The target is the photosynthetic apparatus regulatory protein RegA from Variovorax, possibly a single domain of it: MPLSTFLVEDNALIRHHLIAAMEDEADIRLIGTATTEAEAVAWLEENPAAWDLLVVDLFLQEGSGLGIVKRCGRCRPGQRVVVLTNYATGEIADWARELGADAVFDKAADLGEFFALCAGLDGEARSRGDEPLEQVAP

The starting design is a 69-residue minibinder: SSRLGRLTEILRLPLRRSRRQIKRKIERKLAAIAAAGEAGLSEESKRMRRIYKEVLPIVEAELEEDEAE

The site extends across target helices and loops. Binder helix 1 runs from a hydrophobic patch around target Leu111 and Phe115, past His17, to the loops bearing Asp10 and Phe59. Binder helix 2 covers target Trp95, Phe59 and Tyr87. All structures and binding effects described here, however reasonable, are computed rather than measured. Each step mutates the parent sequence, the best design so far.

Step 1 combines R28L, R47I, I58W and E62W. Binder Arg28 forms a salt bridge with target Glu62, binder Arg47 pairs with target Glu91 and Glu98, and binder Ile58 and Glu62 lie against target Tyr87. The variant greatly underperforms in silico. No reliable bound arrangement emerges, so the cause is uncertain; lost charge pairs and crowding by two tryptophans are both plausible.

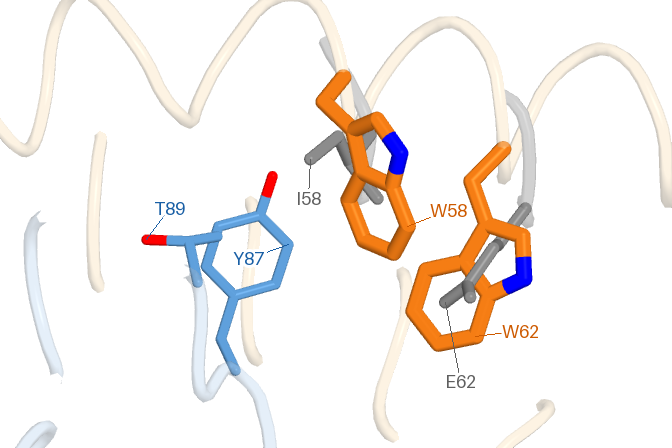
I58W and E62W near target Tyr87 and Thr89, with old side chains gray, new ones orange and target residues blue. Each close-up shows one of several predicted models, with close polar atoms joined by dashes; the description keeps to bonds found in a majority of the models.

Step 2 makes R28S and S45E. Besides its salt bridge, binder Arg28 hydrogen-bonds to the backbone of target Gln61, while binder Ser45 has no stable contact. Predicted binding is essentially unchanged. The new serine only grazes target Gln61 and the glutamate finds no partner, suggesting that this arginine's polar contacts are dispensable.

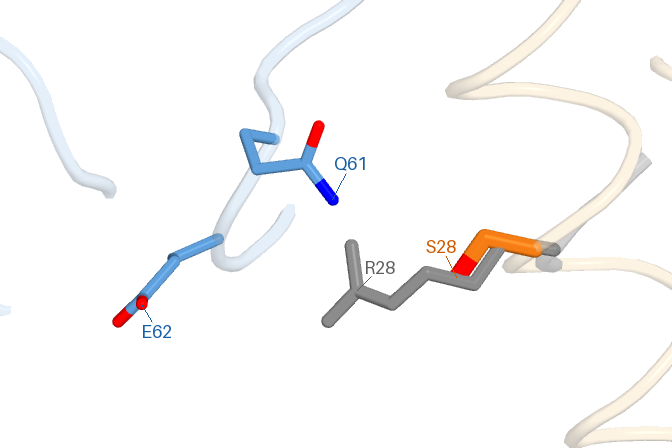
R28S beside target Gln61 and Glu62.

Step 3 introduces L15Q and S18H. Binder Leu15 rests on target Ile14, Lys107 and Ala108, and binder Ser18 skims target Asn11, Ile14 and Asn86. The modelled interaction gets weaker. The histidine hydrogen-bonds to both asparagines, but the glutamine disengages. The added polar bonds may not repay the loss of nonpolar packing.

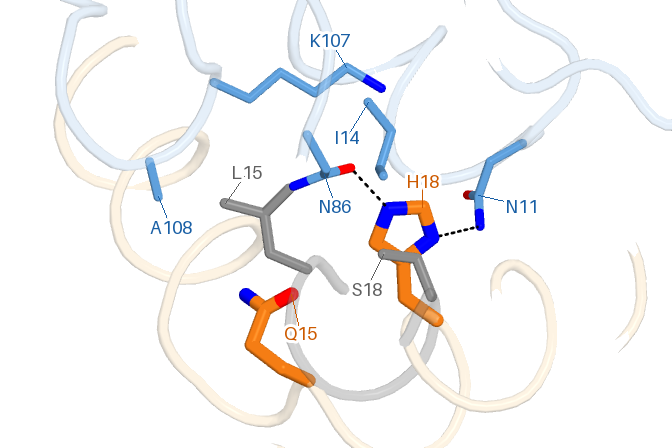
S18H and L15Q with target Asn11, Ile14, Asn86, Lys107 and Ala108.

Step 4 pairs K29I with E62Q. Binder Lys29 hydrogen-bonds to the backbone of target Gly63, and binder Glu62 to target Tyr87. The pair is predicted to weaken binding. Glutamine preserves the tyrosine contacts, whereas isoleucine leaves the loop, and binder Lys25 loses its salt bridge to target Asp10. Poorer anchoring on the loops is a likely contributor.

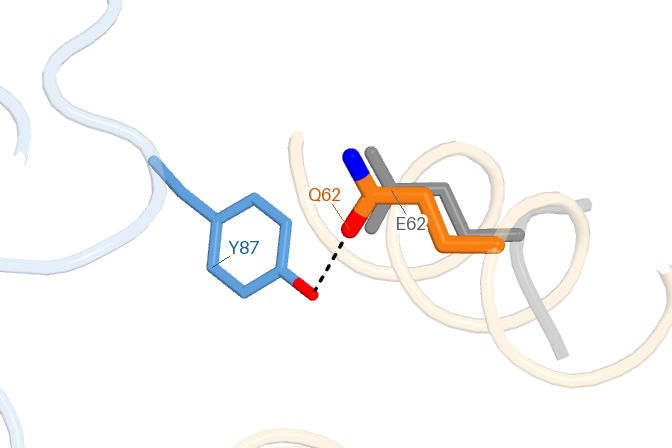
E62Q against target Tyr87.

Step 5 tests K25F and E62N, the latter again facing target Tyr87. Binder Lys25 pairs with target Asp10 and hydrogen-bonds to the backbone of target Phe59. This variant underperforms in silico. Phenylalanine touches target Phe59 and Gln61 but can supply neither polar interaction, and binder Arg28 and Lys29 lose their loop bonds too. Asparagine keeps the tyrosine hydrogen bond without the packing, so both mutations may carry a cost.

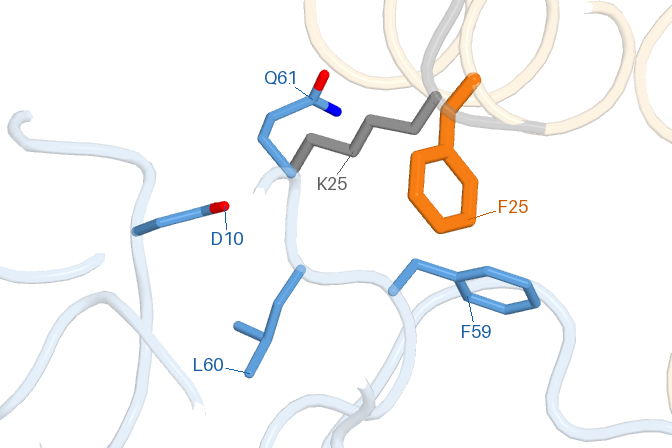
K25F among target Asp10, Phe59, Leu60 and Gln61.

In step 6, L15P replaces the leucine on target Ile14, Lys107 and Ala108, and I22V shortens a side chain on target Asn86 and Tyr87. The modelled interaction gets much weaker. Proline only brushes target Leu13, and valine retains just the tyrosine. Beyond the lost packing, a second proline directly after binder Pro14 probably distorts the helix.

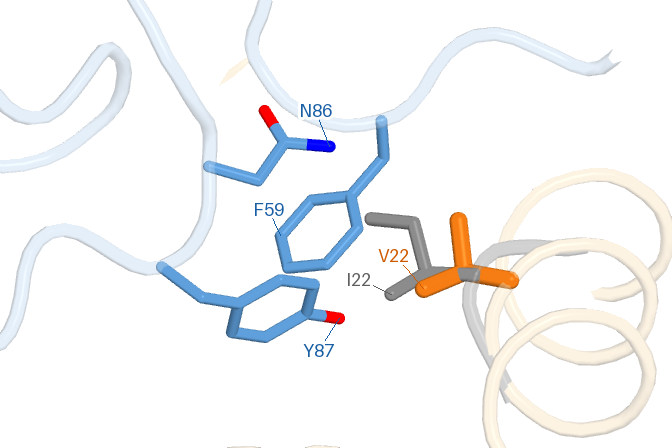
I22V near target Phe59, Asn86 and Tyr87.

Step 7 combines R3P, L4Y, L11Y and S18A. Binder Arg3 pairs with target Glu25, binder Leu4 covers target Gly112 and Phe115, binder Leu11 meets target His17, and binder Ser18 makes only glancing contacts. The set is predicted to weaken binding. Binder Tyr11 additionally reaches target Ile14, Leu18 and Leu111, while contacts at positions 4 and 18 are unchanged. Proline forfeits the Glu25 salt bridge, which may outweigh the added packing.

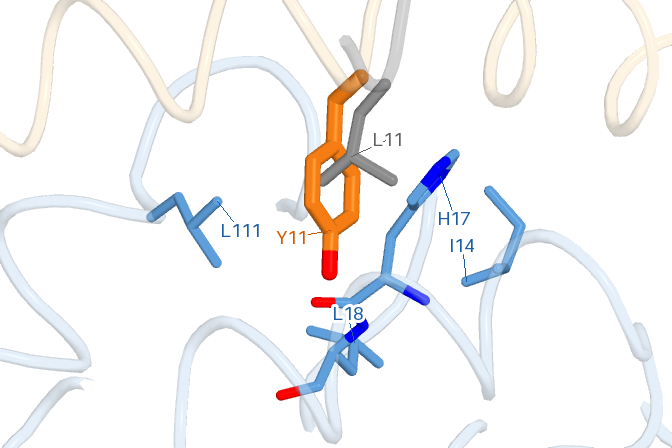
L11Y with target Ile14, His17, Leu18 and Leu111.

Step 8 makes L7I and R19E. Binder Leu7 sits on target Ala21, Leu111 and Phe115, while binder Arg19 scarcely reaches target Tyr87. The variant underperforms in silico by a wide margin. Isoleucine trades target Phe115 for His17 and Leu18, and neighboring contacts rearrange; the glutamate remains peripheral. Branching near the backbone may shift the helix, although the charge reversal could also matter.

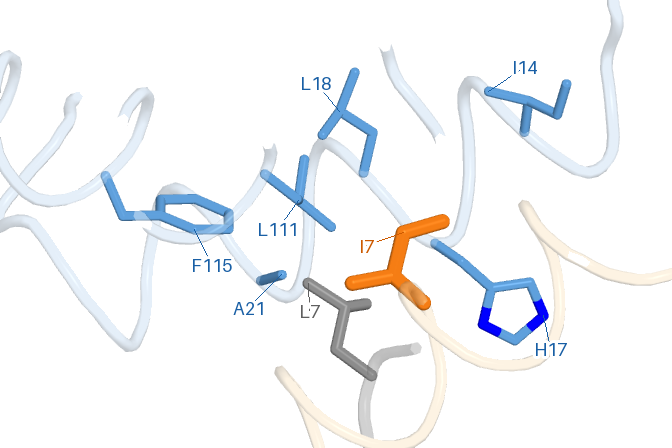
L7I near target His17, Leu18, Ala21, Leu111 and Phe115.

Step 9 introduces L15M, at the contact with target Ile14, Lys107 and Ala108, and E62L, at the hydrogen bond to target Tyr87. The modelled interaction gets weaker. Methionine keeps the same partners, and leucine still lies on the tyrosine but cannot hydrogen-bond to it. That missing bond is a plausible cause, though methionine may also fit less well.

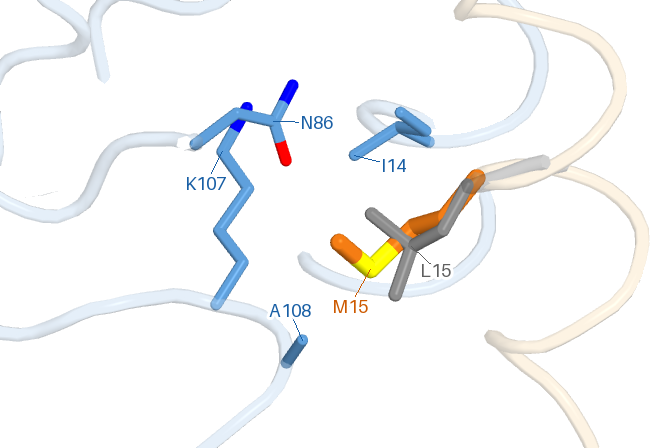
L15M among target Ile14, Asn86, Lys107 and Ala108.

Step 10 tests T8L and L11Q. Binder Thr8 lightly touches target Leu111, and binder Leu11 leans on target His17. Together the mutations are predicted to weaken binding sharply. The new leucine engages target Leu111 and the glutamine bonds to the backbone of target Lys107, but binder Leu7 and Leu15 both lose packing. A polar amide at position 11 probably disrupts this hydrophobic stretch.

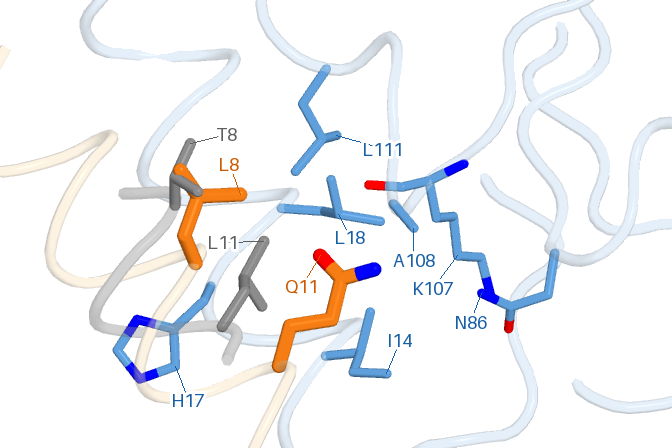
L11Q and T8L near target His17, Lys107 and Leu111.

Step 11 combines L11F, L15A, K29E and E62S, whose original residues contact target His17, the Ile14 patch, Gly63 and Tyr87, respectively. The combination underperforms in silico. Phenylalanine reaches target Ile14, Leu18 and Leu111, but the other three side chains largely disengage, and binder Lys25 loses its salt bridge. These losses could mask any benefit from the ring.

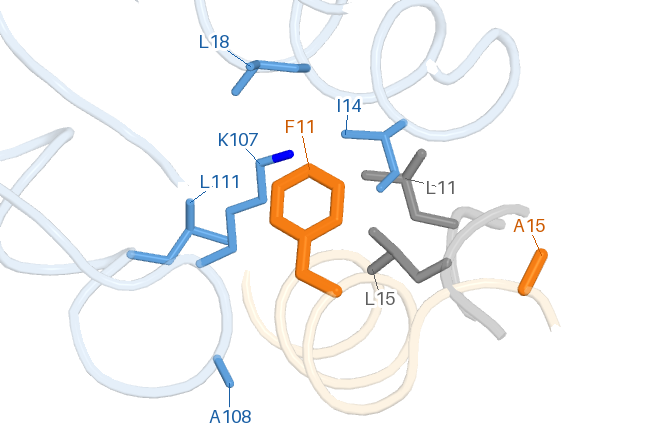
L11F and L15A with target Ile14, Leu18, Lys107, Ala108 and Leu111, the old binder superimposed on the new pose.

Step 12 pairs P14R with E54M. Binder Pro14 contacts target Leu13, and binder Glu54 skims target Thr89 and Glu91. A weaker modelled interaction results. Arginine spans target Leu13 and His17, and methionine rests on target Thr89, yet binder Leu7 comes off target Leu111 and Phe115. The local gains may come at the expense of how helix 1 sits.

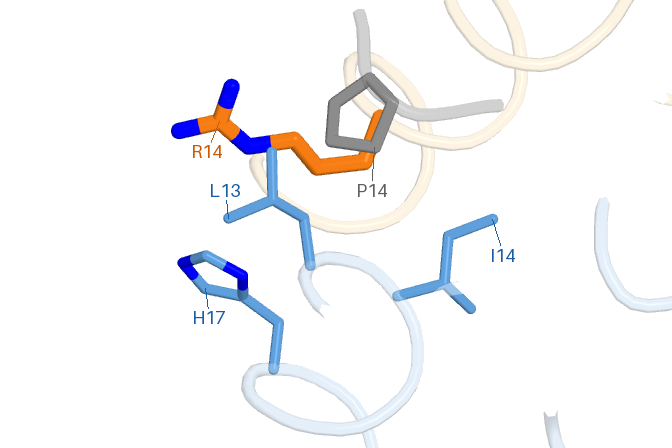
P14R beside target Leu13, Ile14 and His17.

Step 13 makes R47Y and V59F. Binder Arg47 lies on target Trp95 while bridging Glu91 and Glu98, and binder Val59 abuts target Tyr87. The mutations are predicted to weaken binding greatly. The binder cannot be placed with confidence, so contacts offer no explanation. As in step 1, larger aromatic residues on helix 2 may not fit.

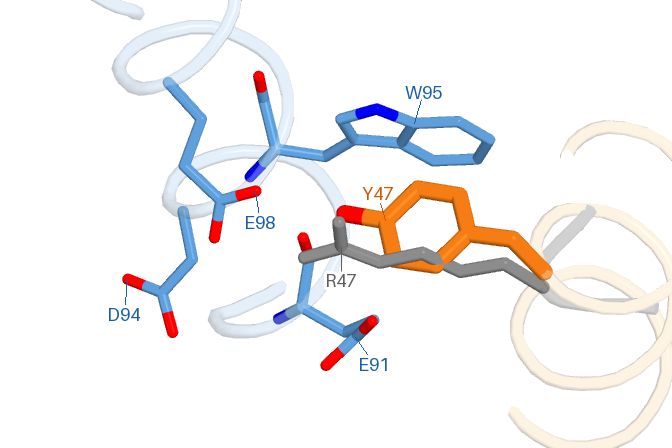
R47Y near target Glu91, Asp94, Trp95 and Glu98, with the variant superimposed on the earlier design's pose.

In step 14, Q21N shortens a residue that hydrogen-bonds to target Asn11, and R47M replaces the arginine paired with target Glu91 and Glu98. The variant performs about as well as the parent sequence in silico. Asparagine hardly reaches its partner, methionine turns to target Leu99, and binder Arg50 picks up target Trp95. New packing may compensate for the salt bridges, which appear replaceable.

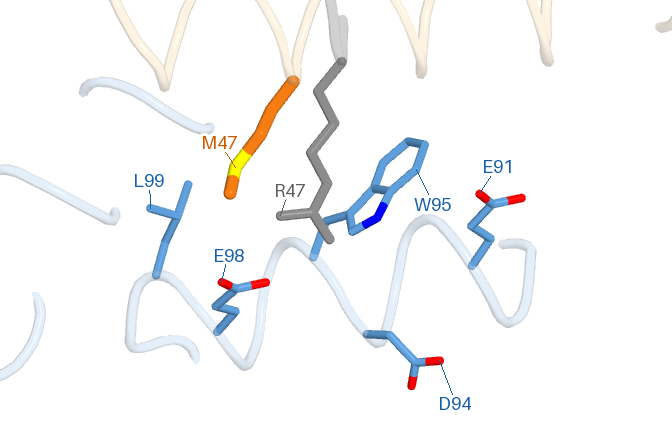
R47M with target Glu91, Trp95, Glu98 and Leu99.

Step 15 introduces Q21E and K29H. Binder Gln21 hydrogen-bonds to target Asn11, and binder Lys29 to the backbone of target Gly63. The modelled interaction gets stronger, and this variant becomes the parent sequence. Glutamate keeps the bond to target Asn11, histidine bonds to the backbone of target Leu60, and binder Leu11 gains target Ile14. Unlike the isoleucine and glutamate tried at position 29, histidine keeps hold of the loop, which may help, although neither mutation is tested alone.

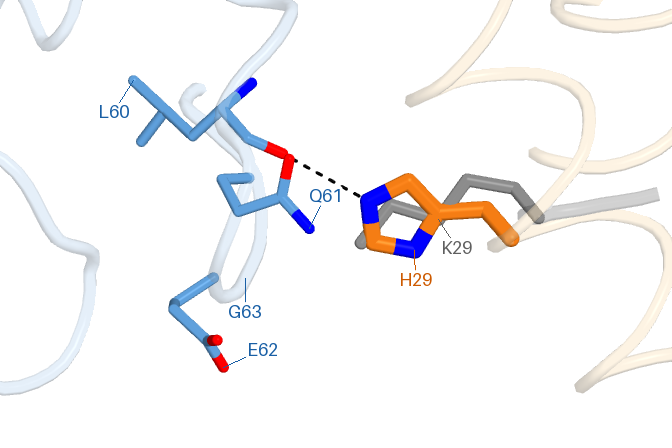
K29H along target Leu60, Gln61, Glu62 and Gly63.

Step 16 combines L11F, E44Y, Y52M and E54L. In that order, the old residues contact target Ile14 and His17, form a salt bridge with target Lys70, cover target Phe59 and rest on target Thr89. Predicted binding stays about level. Phenylalanine engages target His17, Leu18 and Leu111, tyrosine exchanges the salt bridge for packing and a backbone bond to target Gly67, methionine stays on target Phe59, and leucine makes little contact. Gains and losses may cancel.

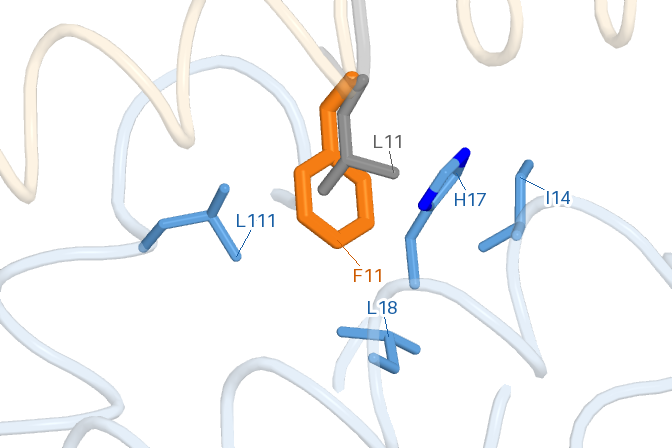
L11F among target Ile14, His17, Leu18 and Leu111.

Step 17 tests L11F, P14L, S18A and E44D. Binder Leu11 touches target Ile14 and His17, binder Pro14 meets target Leu13, binder Ser18 has only marginal contacts, and binder Glu44 pairs with target Lys70. The variant outperforms the parent sequence in silico, and all four mutations carry forward. Phenylalanine again reaches target Leu18 and Leu111, leucine spans target Leu13 and His17, alanine remains marginal, and aspartate preserves the salt bridge. Leucine and alanine also favor helices more than proline and serine do. Broader packing on a steadier helix is a likely explanation, but the credit belongs to the set.

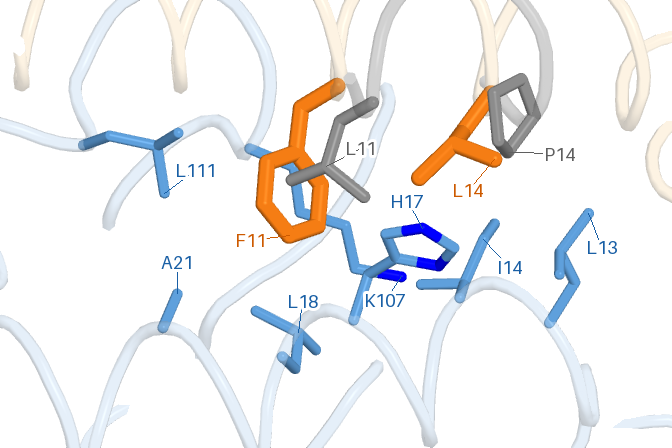
L11F and P14L near target Leu13, His17, Leu18 and Leu111.

Step 18 pairs L4F with I22T. Binder Leu4 covers target Leu111, Gly112 and Phe115, and binder Ile22 contacts target Asn86 and Tyr87. The modelled interaction is about as strong as before. Phenylalanine swaps target Leu111 for Glu25, and threonine keeps only the tyrosine. Valine lost the same asparagine contact in step 6, which suggests that the proline was the greater problem there.

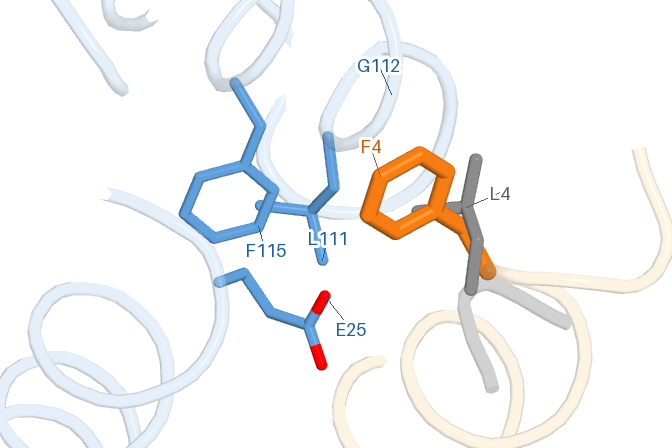
L4F beside target Glu25, Leu111, Gly112 and Phe115.

Step 19 makes R3T, L4D, V55E and I58V. Binder Arg3 pairs with target Glu25, binder Leu4 occupies the target's Phe115 patch, binder Val55 touches target Phe59 and Tyr87, and binder Ile58 shares that tyrosine. The set is predicted to weaken binding severely. Threonine keeps a hydrogen bond to target Glu25 and valine stays on the tyrosine, but aspartate leaves the patch and sits near the like charge of target Glu25, while glutamate loses target Phe59. Acids at two hydrophobic positions are the likeliest cause.

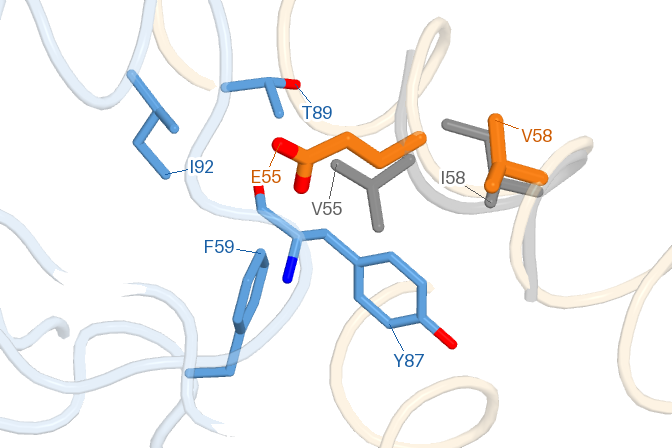
V55E and I58V near target Phe59, Tyr87, Thr89 and Ile92.

The best design overall comes from step 17, carries L11F, P14L, S18A, Q21E, K29H and E44D, and outperforms the starting design in silico: SSRLGRLTEIFRLLLRRARREIKRKIERHLAAIAAAGEAGLSEDSKRMRRIYKEVLPIVEAELEEDEAE

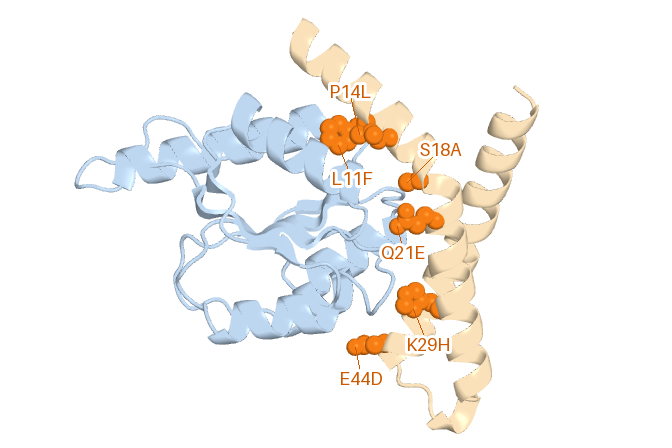
The whole final complex, with the target pale blue, the binder pale orange and side chains that differ from the start as orange spheres.

The predictions favor a continuous hydrophobic face on binder helix 1, with Leu4, Leu7, Phe11, Leu14 and Leu15 covering the target surface from Phe115 and Leu111 across His17 to Leu13 and Ala108. They also favor polar anchors around that face: binder Arg3 against target Glu25, binder Lys25 against target Asp10, a hydrogen-bonding residue at position 21 long enough to reach target Asn11, and one at position 29, such as histidine, that bonds to the loop backbone. A small residue suffices at binder position 18.

On binder helix 2, the preferred pattern is Met48 and Ile51 on target Trp95, an acid at position 44 facing target Lys70, and compact aliphatic residues at positions 55, 58 and 59 around target Tyr87, which also hydrogen-bonds to binder Glu62. Every variant replacing binder Leu15 or Glu62 underperforms in silico, whereas the salt bridges of binder Arg28 and Arg47 appear negotiable.

Because mutations always come in groups, these assignments remain inferences. The predictions disfavor designs with acids at binder positions 4 and 55, glutamine at 11 or 15, proline at 15, isoleucine at 7 together with glutamate at 19, or bulky aromatic rings crowded around target Tyr87.